Side-chain changes in an antibody against ribosomal protein bS20

A glutamate projects from a helix of the target, and a tyrosine, a serine and a histidine of the starting antibody converge on it with hydrogen bonds. The target is the bacterial small ribosomal subunit protein bS20, and the binder is an antibody Fv. All structures and effects described here are predictions from a structural model, plausible but untested by experiment.

Target sequence: MPIIKSAIKRVRVEARRQKRNTITKNRYKELVKEFTALIGNGKTDEAAKLFPIVQKSLDMAVKKNLLHKNNVARKKSSLAKMLGNKPAANTETKPAAKKAPAKKEA

Starting antibody: VH: QVQLVQSGAELKKPGSSVKVSCKASGYTLTDSYINWVKQAPGQGLEWIGRILFVASSAHYNQDFKDKATLTVDKSTNTAYMELSSLRSEDTAVYYCARDWGNDYNDWGQGTLVTVSS VL: DIQMTQSPSTLSASVGDRVTITCKASENVIYFLSWYQQKPGKAPKLLIYGIDDLETGVPSRFSGSGSGTDFTLTISSLQPDDFATYYCGQEKKLPVTFGQGTKVEVK

Backbone model:
């Protein structure tokens, strides 16, 4: 009797964990997609405001063992470079575009 | 507790525009999407689009891409939906809804927009 | 676009009845399926998210089940407060789409 109840509880815990992991994964992937789209459209100020939230979602994925700590560190660094780099050439002809920060690294 | 309060009912003529507000009280909308949903009289729910509050990043249903414009004002914690070139088929109740994750947890009370000549 | 098909469109029931409403998605929505309750003149209210998780304050007589494309909302013993229109909705893929609704009315 206790073994059967323990096995049922383990299956329910695993199913609930899998569901949360899927939601967490969808969340960080969606936010990274939003961020990269903002950068690609020259909306660097908006991307900068989103970046802390992207980082939090990636950290949650590490906490839930969906991503490795080192992989997240590399991803955060890659995304941070996008924020410091201008994705278009140095020609800014549209007045509505925010002034992107100059390329930070050589 | 989050509460979404929408602006009042609007009576509009064809060809005009309307801007509906959705103000949050008691909360931070920073990492939330604000969704907009249309319900024509006696009809079901139709998703117009959503806007990620912190980034002002809007996504639209293709059917509303040329009808609706979504914006936010972070200083007043308010989301807006503007409907342009109003026609009689735009007569509906319009809801805003906050998305915490992937679910519409909190809904505004709705704004009736009536378009008649 | 993912199309959501509810059945039945209208359901007549009495207090105490077990009520079952079905929702079918045209594509796999994984876990991104929610159920909403709407009463006349009121905004929709979230009942169930993630197929089977009850929103805070929702009575335990409500339950959700299903997977992939086929989902069910069950009210184990209908109460007077439960006469309303019910919608399923998916958020797996934009545009967000809803079922046509199921009106649960007094028999």

Residues are numbered sequentially along each chain, not by an antibody convention. Antibody residues are marked heavy-chain or light-chain, and the rest belong to the target.

That glutamate is Glu34, and its partners are heavy-chain Tyr33, Ser57 and His59. Nearby, heavy-chain Arg50 pairs with Glu30 and heavy-chain Asp31 with Arg27, while heavy-chain Leu52 and Val54 cover a patch that includes the target's Leu50 and Ile53. Light-chain Tyr31 and Phe32 lie along the target helix from Lys19 to Asn26, and light-chain Asp52 and Asp53 offer their negative charges to Lys19. Each mutant is built on the current lead, at first this starting antibody, and compared with it.

1. Heavy-chain Val54→Phe sends computed binding sharply down. The valine, in CDR-H2, rests against the target's Lys49 and Ile53, whereas with phenylalanine the antibody cannot be placed reliably. A space that suits a small branched side chain probably has no room for an aromatic ring. Valine stays.

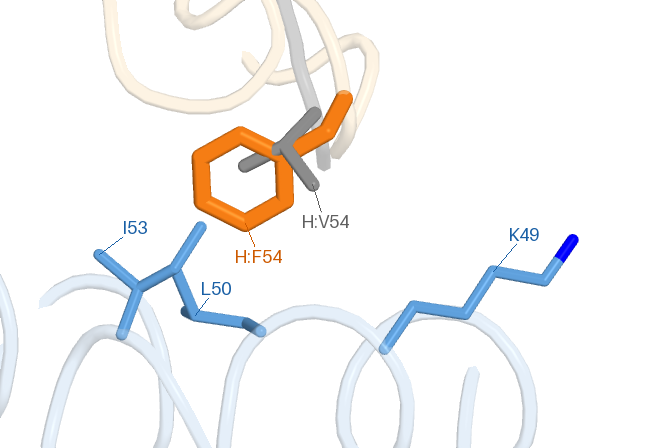
Heavy-chain Val54→Phe beside Lys49, Leu50 and Ile53, with the old side chain gray, the new one orange and target residues blue. Dashes in these pictures mark polar contacts in a single prediction; the text goes by what most predictions agree on, which may be fewer bonds.

2. With light-chain Asp52→Tyr, the modelled interface deteriorates severely. This CDR-L2 aspartate forms a salt bridge with the target's Lys19, and the mutant yields no dependable complex. Tyrosine both removes the charge and adds bulk, and either could be responsible.

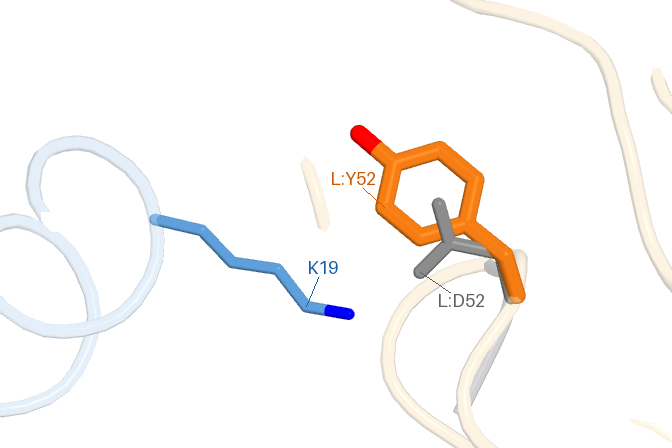
Light-chain Asp52→Tyr beside the target's Lys19.

3. Heavy-chain Asp31→Glu raises computed binding. In CDR-H1, the aspartate holds Arg27 through a salt bridge and a backbone hydrogen bond, and leans on Ile53. Glutamate, longer by a methylene group, keeps the Ile53 contact but leaves Arg27 to pair with Lys56. It may fit this spot more comfortably than aspartate, although the antibody also shifts, so the new salt bridge need not be the cause. This mutant becomes the current lead.

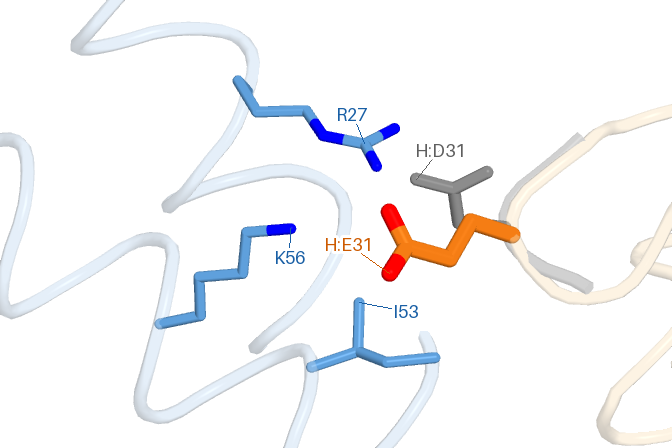
Heavy-chain Asp31→Glu with the target's Arg27, Ile53 and Lys56.

4. After light-chain Lys92→Asp, computed binding falls steeply. The lysine, in CDR-L3, has no lasting contact with the target, yet reversing its charge leaves the binding geometry uncertain. The contacts do not explain this loss.

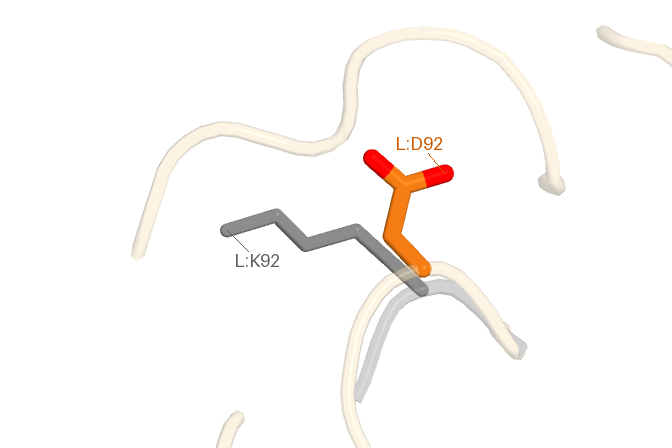
Light-chain Lys92→Asp, with no target residue close enough to be drawn.

5. Heavy-chain Tyr33→Trp and Arg50→Ser together make the modelled interface much worse. In the current lead, the CDR-H1 tyrosine lies against Glu30 and hydrogen-bonds to Glu34, while the CDR-H2 arginine forms a salt bridge with Glu30. No trustworthy pose emerges for the mutant. It loses a hydroxyl and a positive charge that both suit this acidic patch, but their effects cannot be separated.

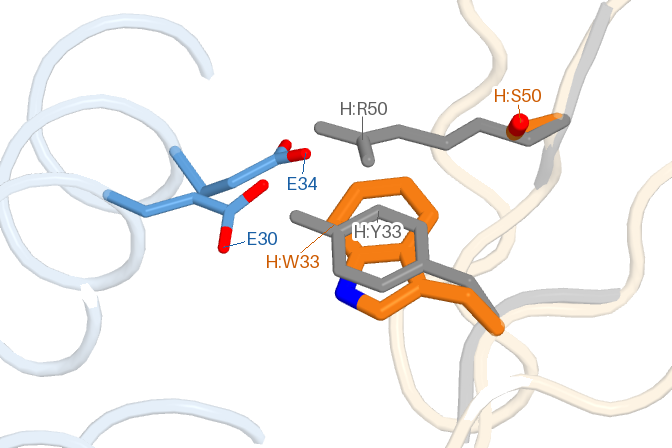
Heavy-chain Tyr33→Trp and Arg50→Ser near the target's Glu30 and Glu34.

6. Heavy-chain Ser57→Tyr lowers computed binding. The CDR-H2 serine hydrogen-bonds to Glu34, whereas tyrosine settles against Leu38 and the antibody moves. Heavy-chain Arg50 gains a salt bridge to Glu34, but packing is lost between heavy-chain Tyr33 and Glu30, heavy-chain Leu52 and Glu34, and light-chain Phe32 and Thr22. Accommodating the ring seems to cost more than its new contact returns, and serine is retained.

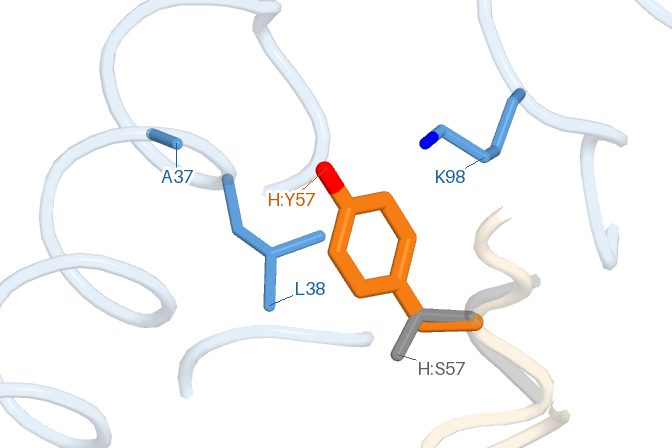
Heavy-chain Ser57→Tyr with the target's Ala37, Leu38 and Lys98.

7. When heavy-chain Ala55→Leu is introduced, the modelled interface deteriorates badly. This CDR-H2 alanine only grazes Leu38 and Glu46, which might suggest a gap to fill. With leucine, however, the model finds no convincing arrangement, so the gap may be too shallow for it.

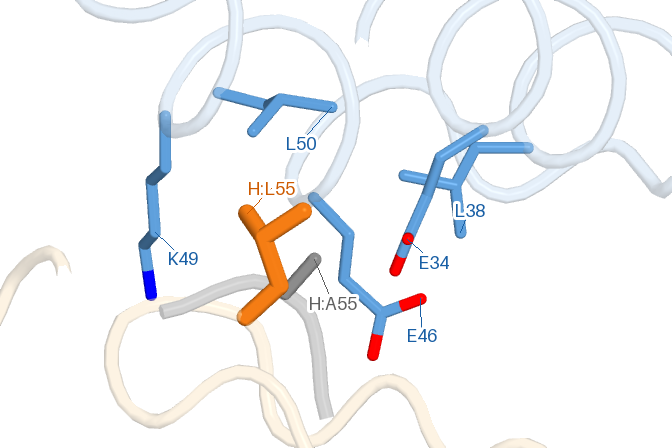
Heavy-chain Ala55→Leu among the target's Glu34, Leu38, Glu46, Lys49 and Leu50.

8. Heavy-chain Glu31→Ser leaves computed binding about level. The salt bridge to Lys56 disappears, but in a shifted pose serine still touches Ile53 and makes a backbone hydrogen bond to Arg27. Negative charge therefore appears dispensable here, and the contact shared by aspartate, glutamate and serine is with Ile53. The current lead keeps glutamate.

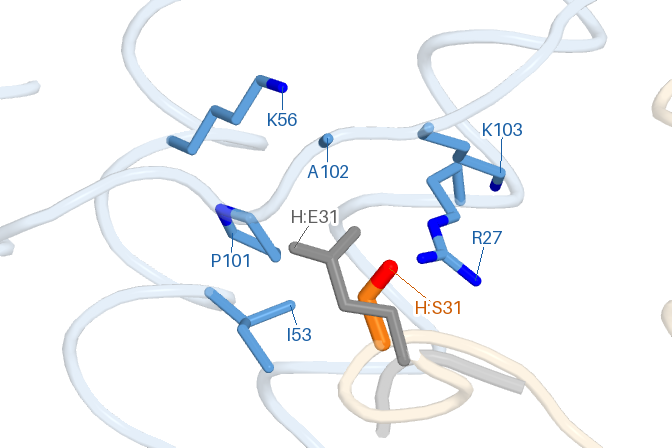
Heavy-chain Glu31→Ser with target residues including Arg27, Ile53 and Lys56.

9. Heavy-chain Leu52→His brings a large drop in computed binding. The CDR-H2 leucine nestles against Glu34 and Leu50, and the histidine mutant has no well-defined position on the target. A flat, polar ring is probably a poor substitute for an aliphatic side chain next to Leu50.

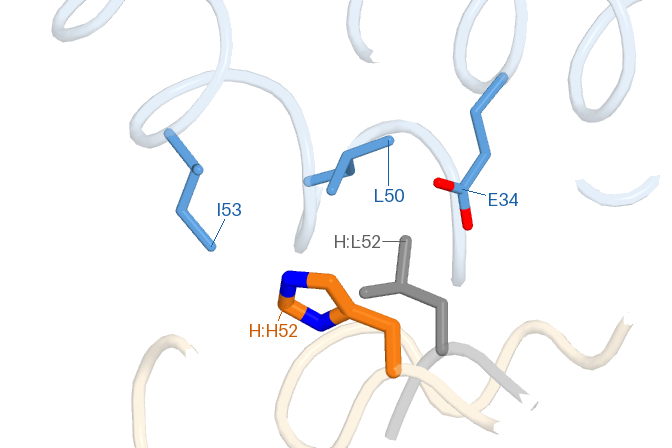
Heavy-chain Leu52→His beside the target's Glu34, Leu50 and Ile53.

10. With light-chain Asp53→Glu, computed binding goes down. The CDR-L2 aspartate forms salt bridges with Arg16 and Lys19. Glutamate, in an altered pose, lies along Lys19 and pairs with it, but lets go of Arg16. Since the charge is unchanged, the shorter side chain presumably positions it better. Aspartate remains.

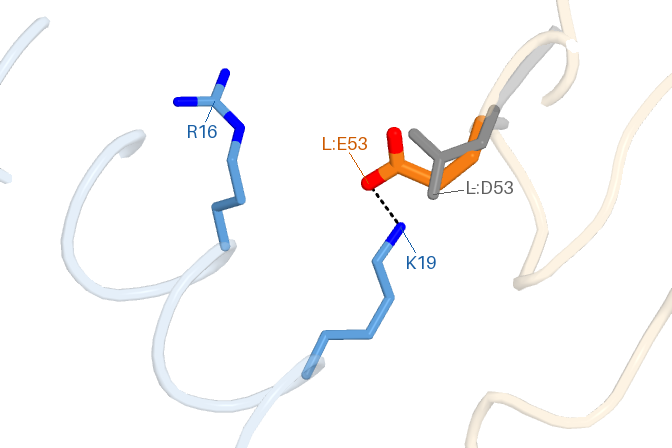
Light-chain Asp53→Glu with the target's Arg16 and Lys19.

11. Combining heavy-chain Tyr33→Asn with light-chain Phe32→Tyr greatly degrades the modelled interface. The original tyrosine engages Glu30 and Glu34, and the CDR-L1 phenylalanine covers Thr22, Ile23 and Asn26. The mutant's placement is too uncertain to assign contacts. Asparagine may be too short, or the hydroxyl added to the light chain may crowd the helix, but this pair cannot show which.

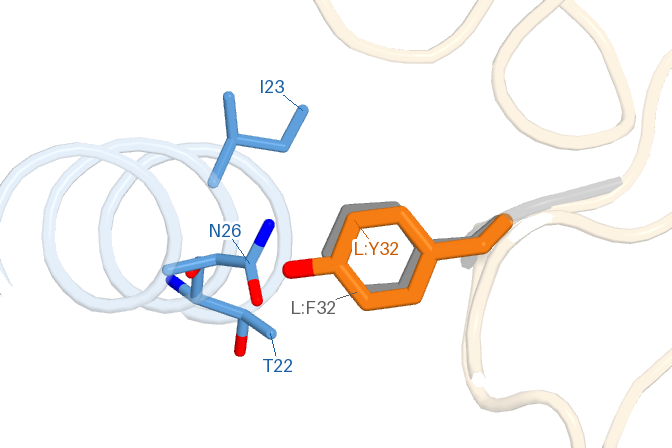
Light-chain Phe32→Tyr against the target's Thr22, Ile23 and Asn26.

12. Heavy-chain Leu52→Lys, together with light-chain Asp52→Glu, drives computed binding far down. The leucine's packing against Glu34 and Leu50 and the aspartate's bridge to Lys19 give way to an unreliable pose. One change puts a charge on a partly nonpolar patch and the other lengthens a salt-bridge partner, so either or both may do the harm.

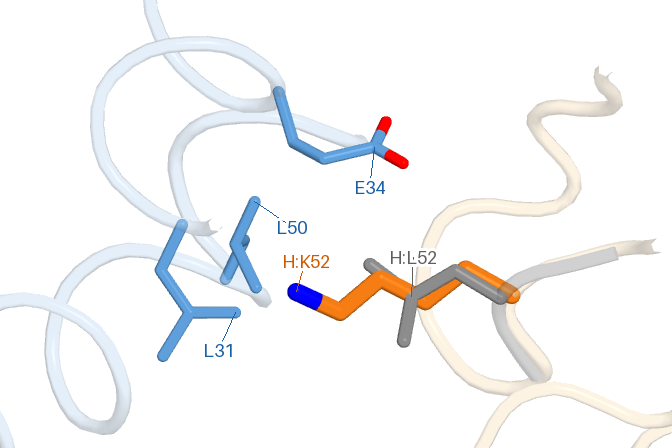
Heavy-chain Leu52→Lys near the target's Leu31, Glu34 and Leu50.

13. Heavy-chain Ala55→Arg causes the modelled interface to deteriorate markedly. Alanine brushes Leu38 and Glu46, and although arginine could in principle pair with that glutamate, no credible complex results. Leucine and arginine differ in chemistry but fare alike, which points to size as the likely limit.

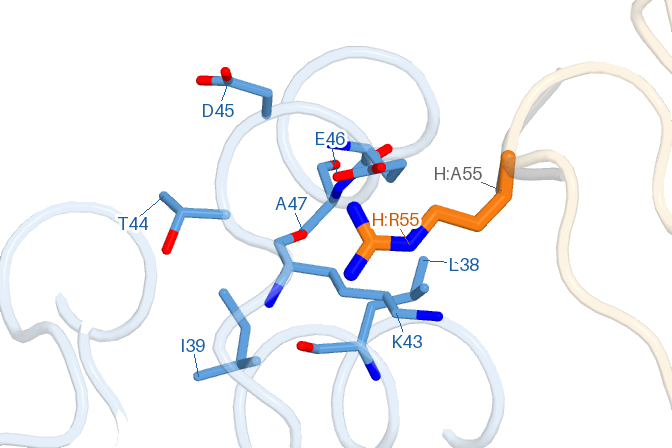
Heavy-chain Ala55→Arg with target residues including Leu38, Asp45 and Glu46.

14. After heavy-chain Thr28→Asp, computed binding is essentially unchanged. The antibody moves, but neither side chain at this CDR-H1 position keeps a hold on the target. The added charge finds no steady partner there, and the change is not carried forward.

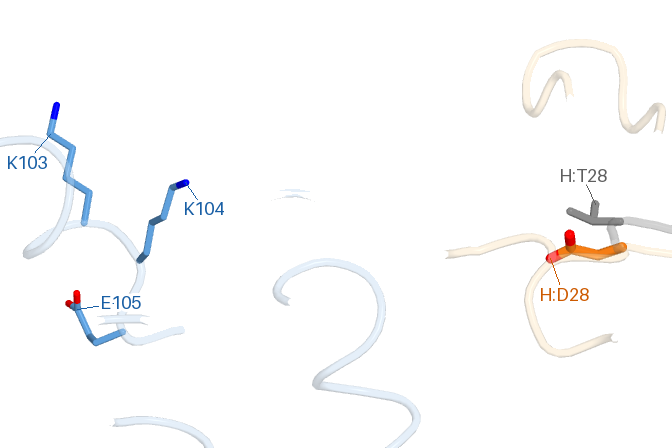
Heavy-chain Thr28→Asp with the target's Lys103, Lys104 and Glu105.

15. Light-chain Phe32→Ser worsens the modelled interface. Phenylalanine spreads across Thr22, Ile23 and Asn26, whereas serine makes no persistent contact and the pose shifts. The likely cost is the helix surface that the ring had buried, and phenylalanine is kept.

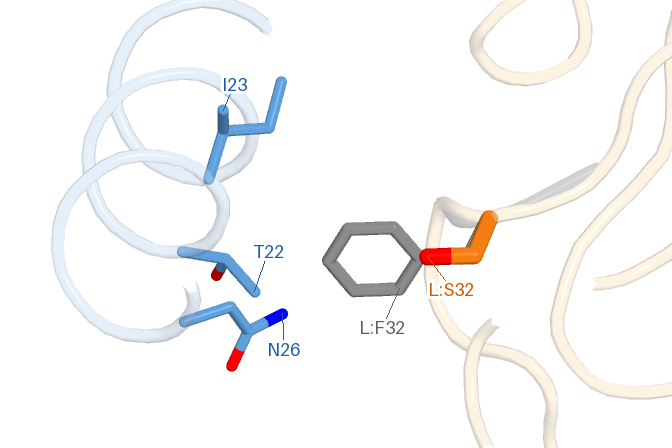
Light-chain Phe32→Ser beside the target's Thr22, Ile23 and Asn26.

16. With heavy-chain Tyr33→Val, computed binding plunges. Tyrosine packs against Glu30 and hydrogen-bonds to Glu34, while the valine mutant cannot be positioned with confidence. Here the tyrosine is replaced on its own, which suggests that its reach, ring or hydroxyl matters and that its loss may also have hurt mutants 5 and 11.

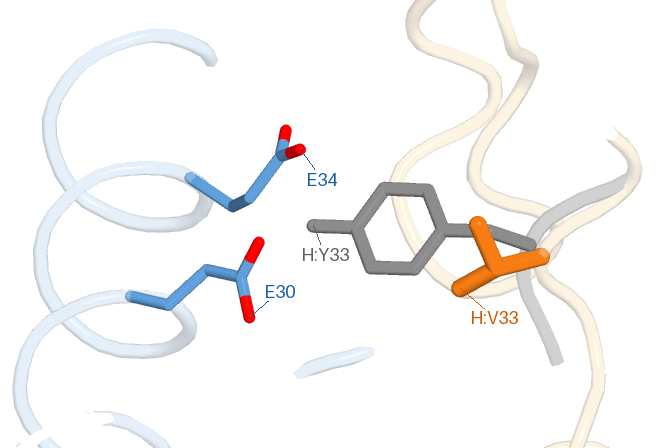
Heavy-chain Tyr33→Val beside the target's Glu30 and Glu34.

17. When heavy-chain Thr28→Ser is paired with light-chain Glu55→Gln, the modelled interface improves. The first change removes a methyl group from CDR-H1, and the second a negative charge from CDR-L2. Neither position touches the target consistently before or after, so the contacts offer no explanation and neither change can be credited alone. Both enter the current lead.

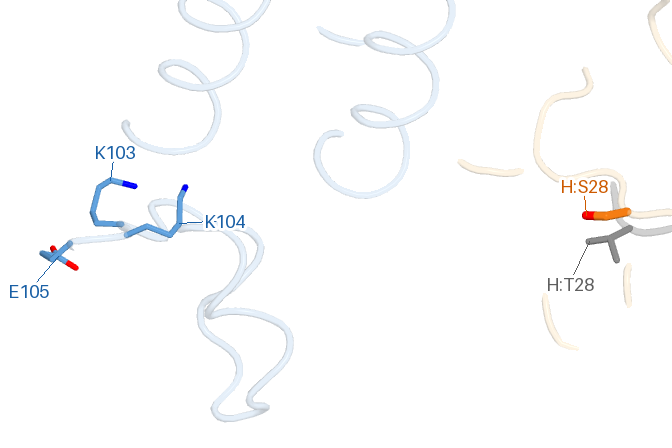
Heavy-chain Thr28→Ser with the target's Lys103, Lys104 and Glu105.

18. Heavy-chain Gly101→Phe sends computed binding sharply up. The CDR-H3 glycine has no stable contact, but phenylalanine lies against Arg27, Glu30 and Leu31 and makes a backbone hydrogen bond to Arg27. As the antibody resettles, heavy-chain Trp100 meets Ile53 and heavy-chain Asp103 forms a salt bridge with Arg27. In exchange, Glu30 loses its packing with heavy-chain Tyr33 and its bridge to heavy-chain Arg50, and Glu34 loses its hydrogen bond to heavy-chain His59. Burying Leu31 and the aliphatic stems of its charged neighbours, with more of the loop engaged, probably outweighs these losses. The change is kept.

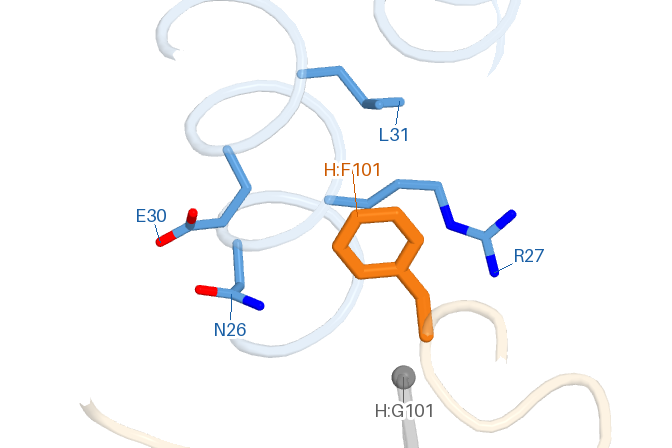
Heavy-chain Gly101→Phe with the target's Asn26, Arg27, Glu30 and Leu31.

Mutant 18 is the best design overall, with a confidently modelled interface and predicted binding far above that of the starting antibody. It carries heavy-chain Thr28→Ser, Asp31→Glu and Gly101→Phe, and light-chain Glu55→Gln.

Final antibody: VH: QVQLVQSGAELKKPGSSVKVSCKASGYSLTESYINWVKQAPGQGLEWIGRILFVASSAHYNQDFKDKATLTVDKSTNTAYMELSSLRSEDTAVYYCARDWFNDYNDWGQGTLVTVSS VL: DIQMTQSPSTLSASVGDRVTITCKASENVIYFLSWYQQKPGKAPKLLIYGIDDLQTGVPSRFSGSGSGTDFTLTISSLQPDDFATYYCGQEKKLPVTFGQGTKVEVK

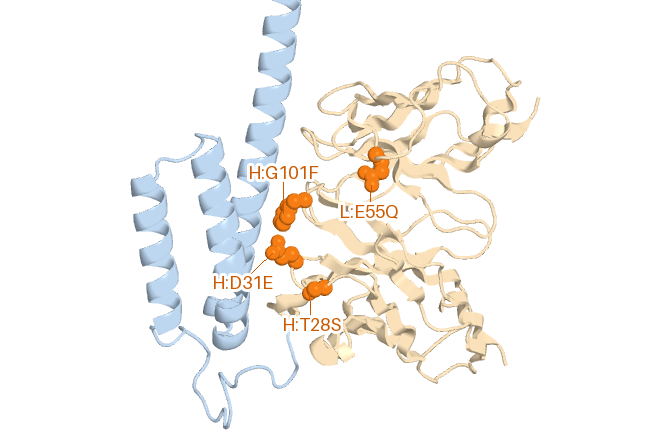
The whole final complex, with the target pale blue, the antibody pale orange and side chains that differ from the start as orange spheres.

Against this target, the predictions favor aromatic and aliphatic packing on the helices, bordered by well-placed polar groups. At the centre they favor phenylalanine over glycine at heavy-chain 101, with heavy-chain Trp100 on Leu31 and Ile53 and heavy-chain Asp103 paired with Arg27. The target's Leu50 and Ile53 suit the modest aliphatic side chains of heavy-chain Leu52 and Val54, and its Glu34 suits the hydroxyls of heavy-chain Tyr33 and Ser57. At heavy-chain 31, glutamate and serine serve about equally well. Toward the other end of the site, the preference is for short acidic side chains at light-chain 52 and 53, facing Lys19, and for phenylalanine at light-chain 32, which finishes against Asn26.

The predictions disfavor extra bulk at heavy-chain 54, 55 and 57, a polar replacement for heavy-chain Leu52, and removal of the rings at heavy-chain 33 or light-chain 32. They also disfavor lengthening light-chain Asp53, although its charge is preserved, and placing aspartate at light-chain 92, although the lysine there makes no steady contact with the target.